# Recognition of a Streptomyces DUF2690 protein by a minibinder

The target is a DUF2690 domain-containing protein from an unclassified Streptomyces.

Target sequence: MRLICGIGPDTLTTYRTATGTHVELRYSPKCGASWARTWGTRIGDRVEVTAGGPTHGVRIGTEDDTETYVYTGMAAARPGSTVRACFRPASAEGERECVEARVAEAATTARPPSPT

Starting binder: MKKEYQVAVNAYDDKEESVSLTYKIKAENKEDLYDELEKVAKKAAKEFKKIYPSSDMTLALNIKFLSEDIEDLLDPDEKGQIPVGPLSLIN

A model of the two together, with the target as the first chain:
């Protein structure tokens, strides 16, 4: 591969959890891959990403992790794919929160927008 | 005018993270920088494939700007760590 997937990716969506953690879905059209990055975490938090194949996750294990961006592994994704990230707070009673985004398909001009 | 960077490269998966391999590069512009980063990624991937022959770890670049020049070529959210991709996709 002659490309770096993490340079110039699209941000599909950004989500702020109830605990104040940020989860961001990113997509590289060059690599056909998507991943999540997270920040503002607490030790024990987890983030997982999938695009219909294997799930990739990361657990926040150290104080250093809570002070920087942390990345999941990369899931294969194509235009039209739905990518989903789920956040699981460290607290056993905290709610799991998920966000989804669709990777944009190639632009087409199928019909004009309605005038109303 | 060339800008100088230190690039520490590691490999990780859901369970573990490797030690880093460190390189120095110089680049005049953003296209140069990305070309040099790809070269570094390929060199490091070759070594990590020897260490992790059965695991499809994700390679990441950790980039430090070394020049006295204020203008860094990297975008603000590219500073620090940049995920490259799975080792299986890096030749």
């Amino acid at each position: 591969m002659r490309l770096i997937c993490g340079i110039g990716p699209d941000t599909l969506t950004t989500y702020r959890t109830a605990t104040g953690t940020h989860v961001e879905l990113r997509y590289s059209p060059k690599c056909g891959a998507s991943w999540a990055r997270t920040w503002g975490t607490r030790i024990g938090d987890r983030v997982e990403v999938t695009a219909g194949g294997p799930t990739h996750g990361v657990r926040i294990g150290t104080e250093d992790d809570t002070e920087t961006y942390v990345y999941t592994g990369m899931a294969a994704a194509r235009p039209g794919s739905t990518v989903r990230a789920c956040f699981r707070p460290a607290s056993a009673e905290g709610e799991r929160e998920c966000v989804e985004a669709r990777v944009a398909e190639a632009a087409t001009t199928a019909r004009p927008p309605s005038p109303t | 005018m060339k800008k100088e960077y230190q690039v520490a490269v590691n490999a990780y998966d859901d369970k573990e993270e490797s030690v880093s391999l460190t390189y120095k590069i110089k680049a005049e512009n953003k296209e140069d920088l990305y070309d040099e980063l790809e070269k570094v990624a390929k060199k490091a991937a070759k070594e990590f494939k020897k260490i992790y022959p059965s695991s499809d770890m994700t390679l990441a670049l950790n980039i430090k700007f070394l020049s006295e020049d204020i203008e860094d070529l990297l975008d603000p959210d590219e500073k620090g760590q940049i995920p490259v991709g799975p080792l299986s996709l890096i030749n």

All structures and binding effects described here are predicted by computation, not measured in a laboratory.

## Trial 1: I90A

Predicted affinity is lower with I90A. The binder's I90, in a loop near the C-terminus, has no steady contact with the target, yet the alanine variant cannot be placed with confidence. The contacts do not explain this result. The starting binder remains the parent sequence.

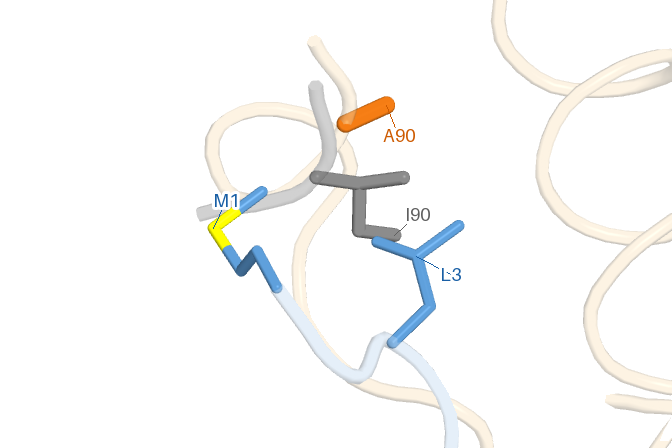
I90A is shown beside target M1 and L3, with the old side chain in gray, the new one in orange and target residues in blue. In every panel, a dashed line is a polar contact in that particular model; the text goes by what most predictions agree on, which may be fewer bonds.

## Trial 2: Y12G

Y12G gives a predicted loss and is dropped. The tyrosine, on the binder's first strand, only grazes target Y71 and T72, and with glycine the binding position becomes uncertain. Glycine removes the ring and loosens the backbone, so the cost may lie partly in a less stable strand.

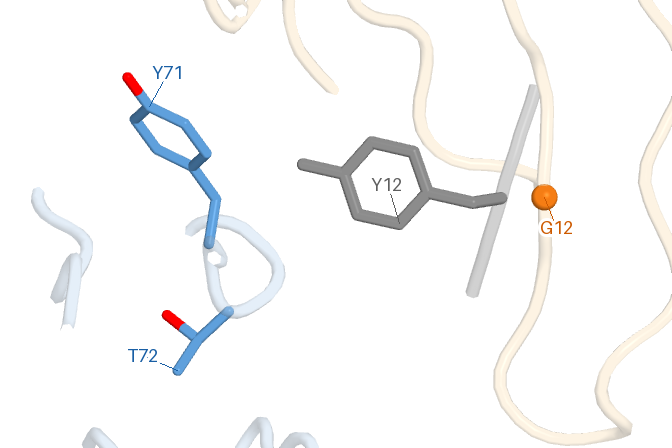
Y12G is overlaid on the parent's pose, near target Y71 and T72.

## Trial 3: D77I/Q81E

The pair D77I/Q81E lowers predicted affinity and is not kept. In the parent sequence, loop residue D77 forms salt bridges with target R26 and R37, while Q81, on the fourth strand, rests against target Y71. No reliable arrangement emerges for the variant. Isoleucine cannot pair with arginine, a plausible cause, although the new charge at 81 may also contribute.

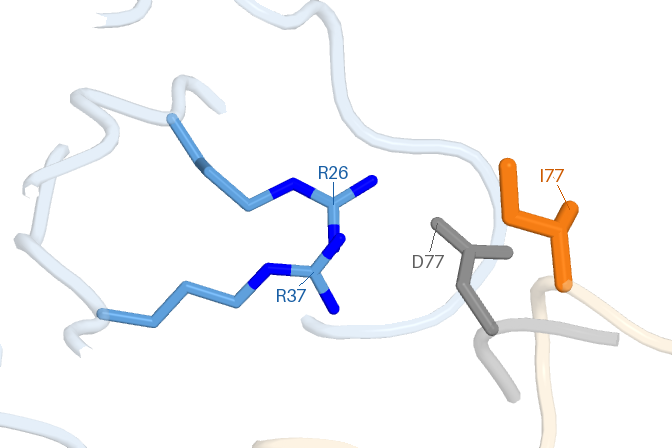
D77I is overlaid on the parent's pose, with target R26 and R37.

## Trial 4: V84A/G85F

V84A/G85F brings a large predicted gain and becomes the parent sequence. Both positions lie on the binder's fourth strand. Alanine at 84 gives up valine's packing against target I4 but keeps the backbone hydrogen bond to target C5. Where G85 merely brushed target C5 and M74, phenylalanine lies against target L3 and I4.

Elsewhere, binder Y12, T58 and L61 gain contact with target G73, M74 and I4, respectively. Covering the aliphatic L3–I4 patch with an aromatic ring is a likely benefit, but the share of each edit is unknown.

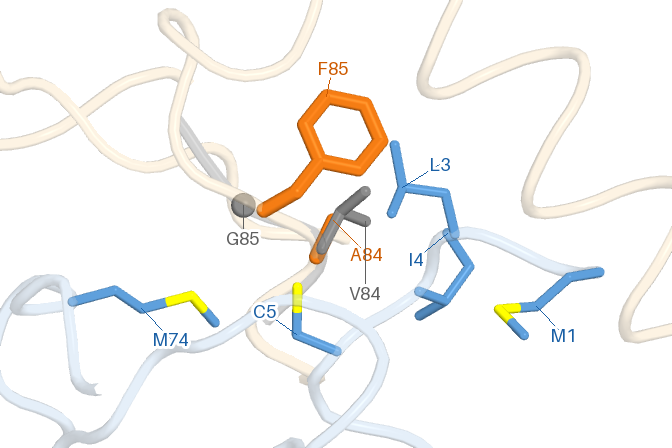
V84A and G85F are shown with target M1, L3, I4, C5 and M74.

## Trial 5: A84G/F85A

Predicted affinity is much lower with A84G/F85A, and the parent sequence stands. The model no longer settles on a bound arrangement. Alanine at 85 lacks the ring that covered target L3 and I4, and glycine at 84 may loosen the backbone that bonds to target C5. Either change could be responsible.

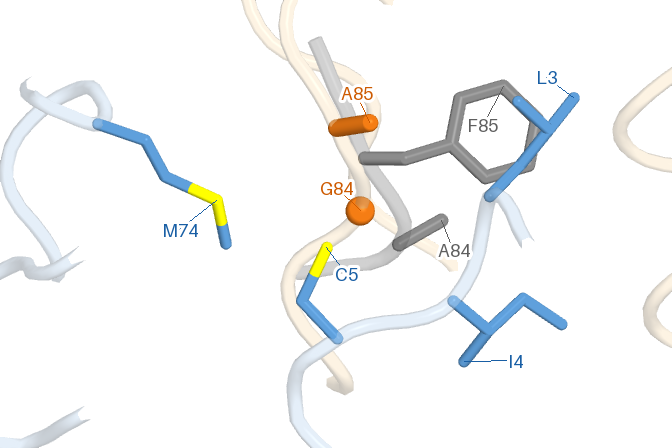
A84G and F85A are shown with target L3, I4, C5 and M74.

## Trial 6: Q81M

Q81M yields a predicted gain and is carried forward. In the current parent sequence, the binder's Q81 makes only glancing contact with target Y71, whereas methionine packs against it. Its flexible, sulfur-containing side chain probably suits the aromatic ring better than a polar amide does. Because the edit comes alone, the gain can be assigned to it.

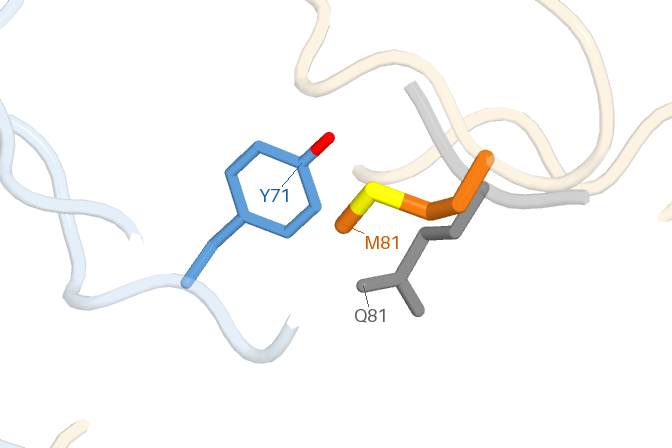
Q81M is shown next to target Y71.

## Trial 7: P83L/A84Y

A large predicted loss follows P83L/A84Y, which is discarded. Binder P83 forms a backbone hydrogen bond with target G6 and nestles among target G6, W35, Y71 and M74, while A84 bonds to the backbone of target C5. The variant has no dependable placement. Larger side chains may crowd this close backbone pairing, and leucine also lacks proline's rigidity.

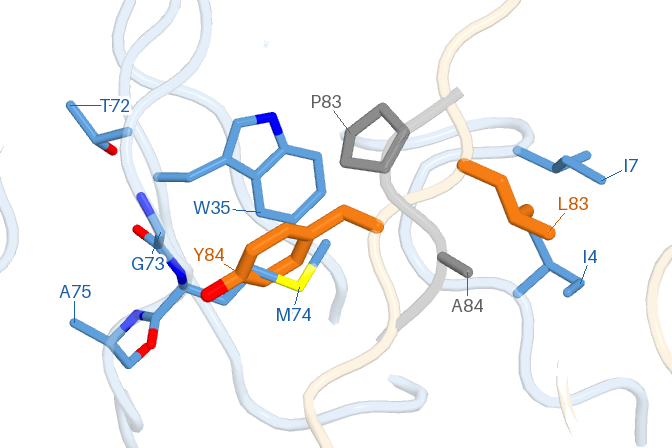
P83L and A84Y are overlaid on the parent's pose, among target I4, I7, W35, T72, G73, M74 and A75.

## Trial 8: L37F/D56L

With L37F/D56L, predicted affinity is higher, and both edits enter the parent sequence. On the binder's first helix, L37 grazed target I4, and phenylalanine lightly touches both I4 and I7. In a binder loop, D56 lay against target H56, whereas leucine meets target P54, a natural nonpolar partner.

Binder D77 gains packing on target Y69 but loses its salt bridge to R26. The contacts of binder L61 with target I4 and of binder P83's ring with target G6 also lapse. Added hydrophobic contact may outweigh these losses, though neither edit can be credited alone.

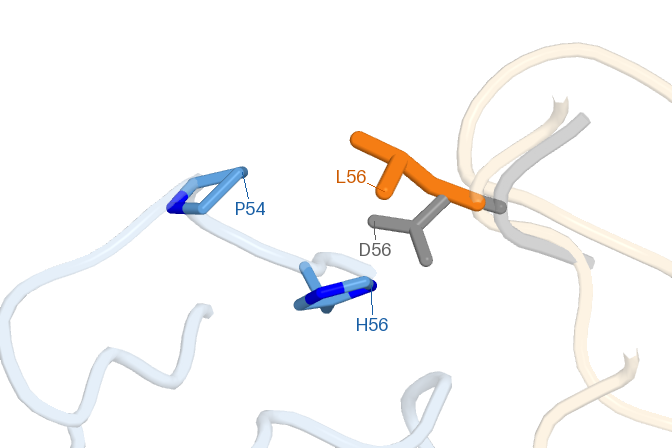
D56L is shown with target P54 and H56.

## Trial 9: D77H/L89E

D77H/L89E is rejected with a large predicted loss. Histidine at binder position 77 still packs against target Y69, but the salt bridge to R37 is gone. In the C-terminal loop, L89 lay against target L3 and C31, while glutamate scarcely reaches C31. Binder I82 also leaves target I7. Removing an ion pair and bringing charge to a nonpolar patch could both be costly.

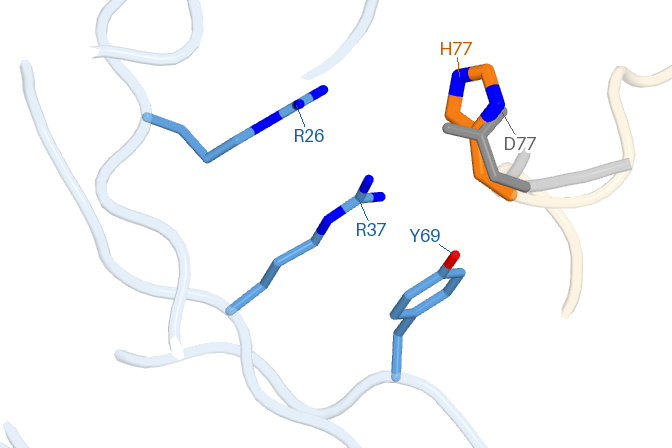
D77H is shown with target R26, R37 and Y69.

## Trial 10: D77E/M81Q

Predicted affinity is essentially unchanged by D77E/M81Q, so the parent sequence is retained. Glutamate at binder position 77 preserves both the salt bridge to target R37 and the packing on Y69, suggesting that charge matters more than length here. Glutamine at 81 again only skims target Y71. Glutamate may offset that lost packing, or methionine may matter less in this background.

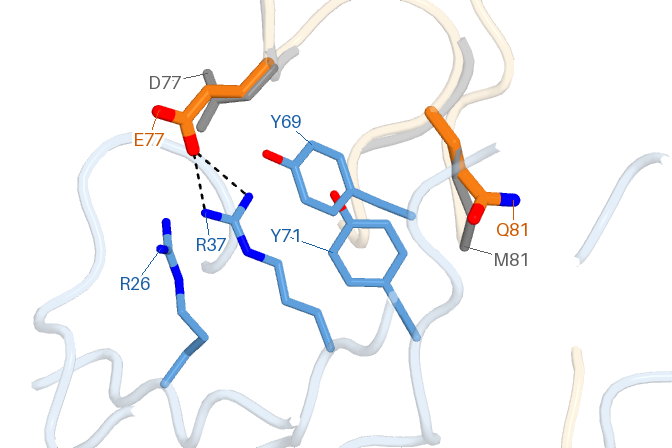
D77E and M81Q are shown with target R26, R37, Y69 and Y71.

## Trial 11: M81L/P83F

M81L/P83F sharply lowers predicted affinity and is set aside. Binder M81 and P83 both lie against target Y71, and P83 also touches M74 and bonds to the backbone of G6. How the variant would sit is unresolved. As in trial 7, a bulkier residue replaces the proline and may not fit, but an effect of the branched leucine cannot be excluded.

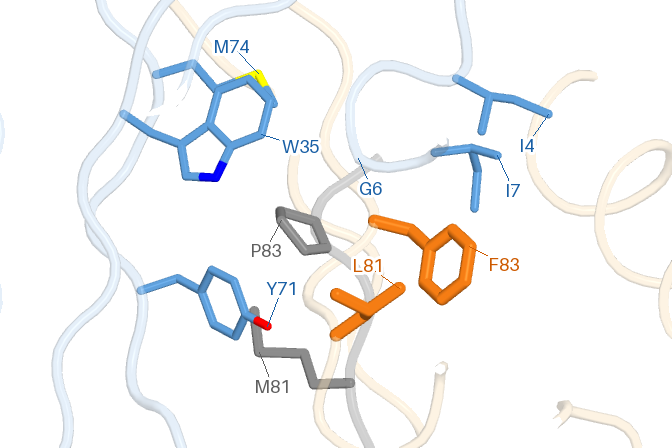
M81L and P83F are shown with target I4, G6, I7, W35, Y71 and M74.

## Trial 12: Y12S/L89W

The result of Y12S/L89W is a large predicted loss, leaving the parent sequence in place. By now, binder Y12 hydrogen-bonds to the backbone of target T72 and packs against T72 and G73; serine holds no steady contact. Tryptophan at 89 keeps leucine's partners, target L3 and C31, and adds C5.

Binder D77, K79 and I82 gain contact with target R26, Y69 and I4, respectively, but binder L56 leaves target P54 and binder T58 loses its hold on target M74. The new contacts apparently fail to make up for those lost around the tyrosine, although tryptophan's bulk could also disturb the fit.

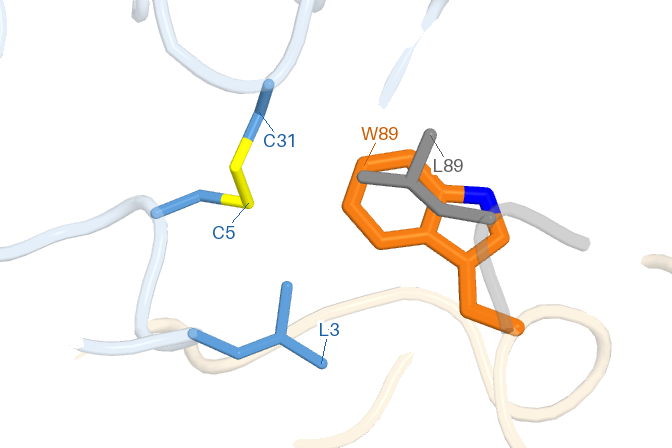
L89W is shown with target L3, C5 and C31.

## Trial 13: P86M/L89S

Predicted affinity falls steeply with P86M/L89S, and neither edit is kept. Methionine at 86, on the binder's fourth strand, retains proline's contact with target M74 and adds A33. Serine at 89 loses touch with target L3 and C31.

Binder A60, D77 and I82 pick up contacts, but Y12 no longer packs on target T72, and binder D14 loses its packing and hydrogen bond at target G57. The uncovered nonpolar patch, the loss of proline's constraint, or both may be responsible.

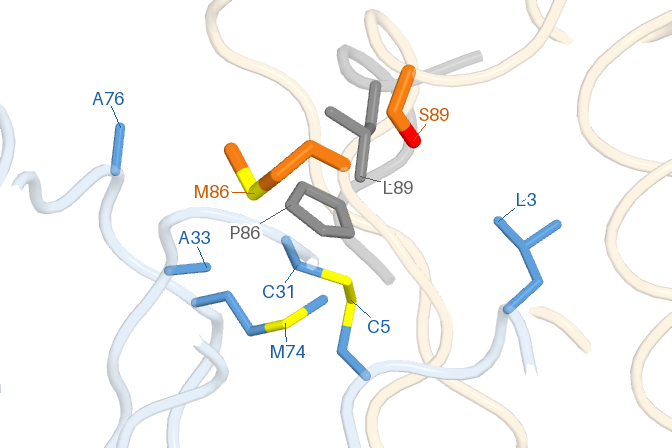
P86M and L89S are shown with target L3, C5, C31, A33, M74 and A76.

## Trial 14: P83A/A84F

P83A/A84F produces a large predicted loss and is not adopted. In the parent sequence, these residues bond to the backbone of target G6 and C5, with P83 against target Y71 and M74, and A84 now against I4. The variant finds no convincing binding position. Since position 83 shrinks this time, crowding there cannot explain every loss. Proline's shape may be needed, or a ring at 84 may be too large.

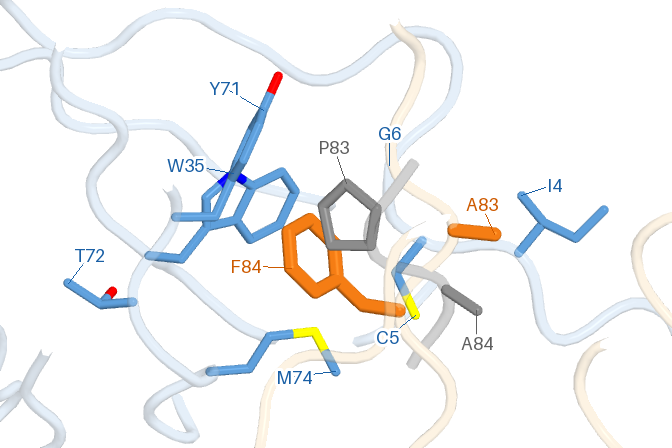
P83A and A84F are shown with target I4, C5, G6, W35, Y71, T72 and M74.

## Trial 15: Y12R/A84I

With Y12R/A84I, predicted affinity is far lower, and the parent sequence is kept. Arginine at binder position 12 leaves target T72 and G73 to pack on V58, hydrogen-bond to the backbone of R59 and form a salt bridge with D65. Isoleucine at 84 touches target I4 but loses the backbone bond to C5.

Binder E16, T58 and A60 gain contacts, while binder D14 leaves target H56 and G57, and binder K42 leaves target L3. The pattern suggests a shifted interface whose new ion pairs do not replace the original fit.

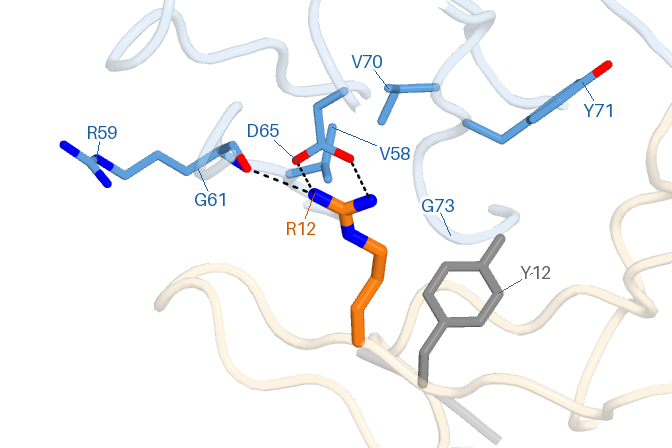
Y12R is shown with target V58, R59, G61, D65, V70, Y71 and G73.

## Trial 16: F85G/L89S

F85G/L89S carries a large predicted loss and is dropped. Glycine at binder position 85 only brushes target C5 and M74, and serine at 89 has no lasting partner, so both side chains that shared target L3 are gone. Binder E38 also loses its contacts with target R2 and L3, and binder D77 leaves target Y69. Hydrophobic cover of the target's N-terminal segment may help seat the binder's helix as well.

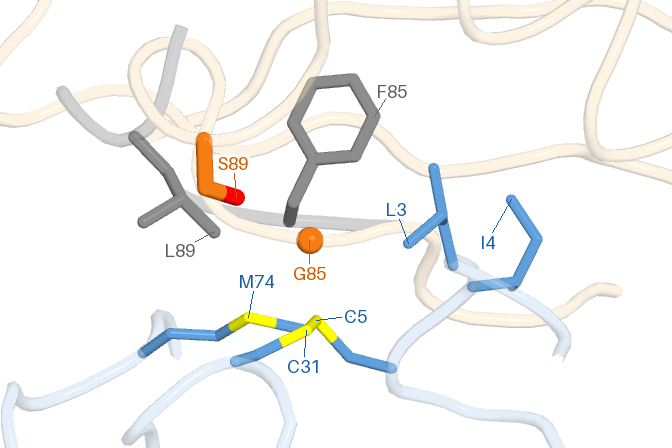
F85G and L89S are shown with target L3, I4, C5, C31 and M74.

## Trial 17: E31F/F37L

Predicted affinity is much lower for E31F/F37L, and the parent sequence is unchanged. On the binder's first helix, phenylalanine at 31 keeps the backbone hydrogen bond to target R2 but cannot form glutamate's salt bridge with it. Leucine at 37 grazes target I4 and no longer reaches I7. Binder K42 leaves target L3, while binder D77 regains its salt bridge to target R26. The lost ion pair at R2 is a plausible cause, but reversing L37F may add to the cost.

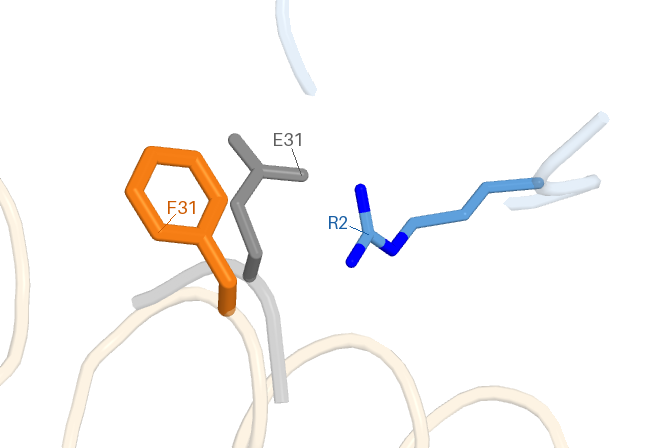
E31F is shown beside target R2.

## What the target asks of a binder

The best design comes from trial 8 and carries L37F/D56L/Q81M/V84A/G85F. Its interface is modelled with confidence, and its predicted affinity is much higher than that of the starting binder.

Final binder: MKKEYQVAVNAYDDKEESVSLTYKIKAENKEDLYDEFEKVAKKAAKEFKKIYPSSLMTLALNIKFLSEDIEDLLDPDEKGMIPAFPLSLIN

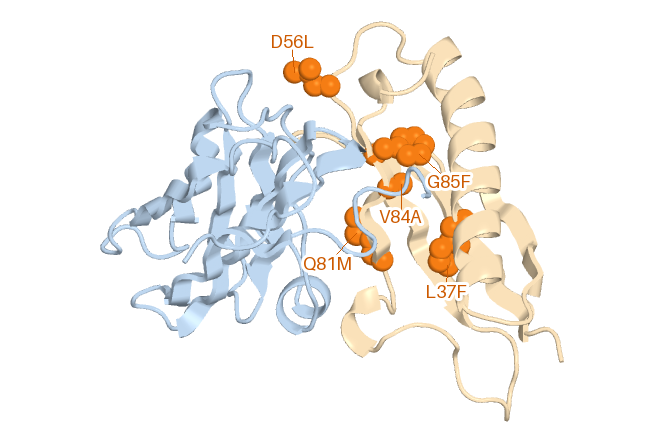
The final complex is shown with the target in pale blue, the binder in pale orange and the side chains that differ from the start as orange spheres.

The predictions favor a binder strand that pairs its backbone with target C5 and G6, with proline at 83 and a small alanine at 84. Hydrophobic side chains surround this pairing: binder F85 and L89 cover target L3, I4 and C31, I82 meets target G6 and I7, P86 meets target M74, and M81 rests on target Y71. Binder F37 and L56 are favored as a pair.

Polar contacts complete the site. The preferred designs have an acid at binder position 77, either aspartate or glutamate, facing target R37, and binder E31 and D35 pair with target R2. Binder E38 lies along target R2 to I4. Binder Y12, D14 and T58 hydrogen-bond to the target backbone at T72, G57 and M74, respectively.

The predictions disfavor replacing Y12 or P83, placing bulky residues at 84, stripping the ring from 85, putting polar residues at 89, and removing the acids at 31 or 77. Most of this evidence comes from paired edits, so the individual preferences remain inferences. Even binder I90, which has no steady target contact, is best left alone.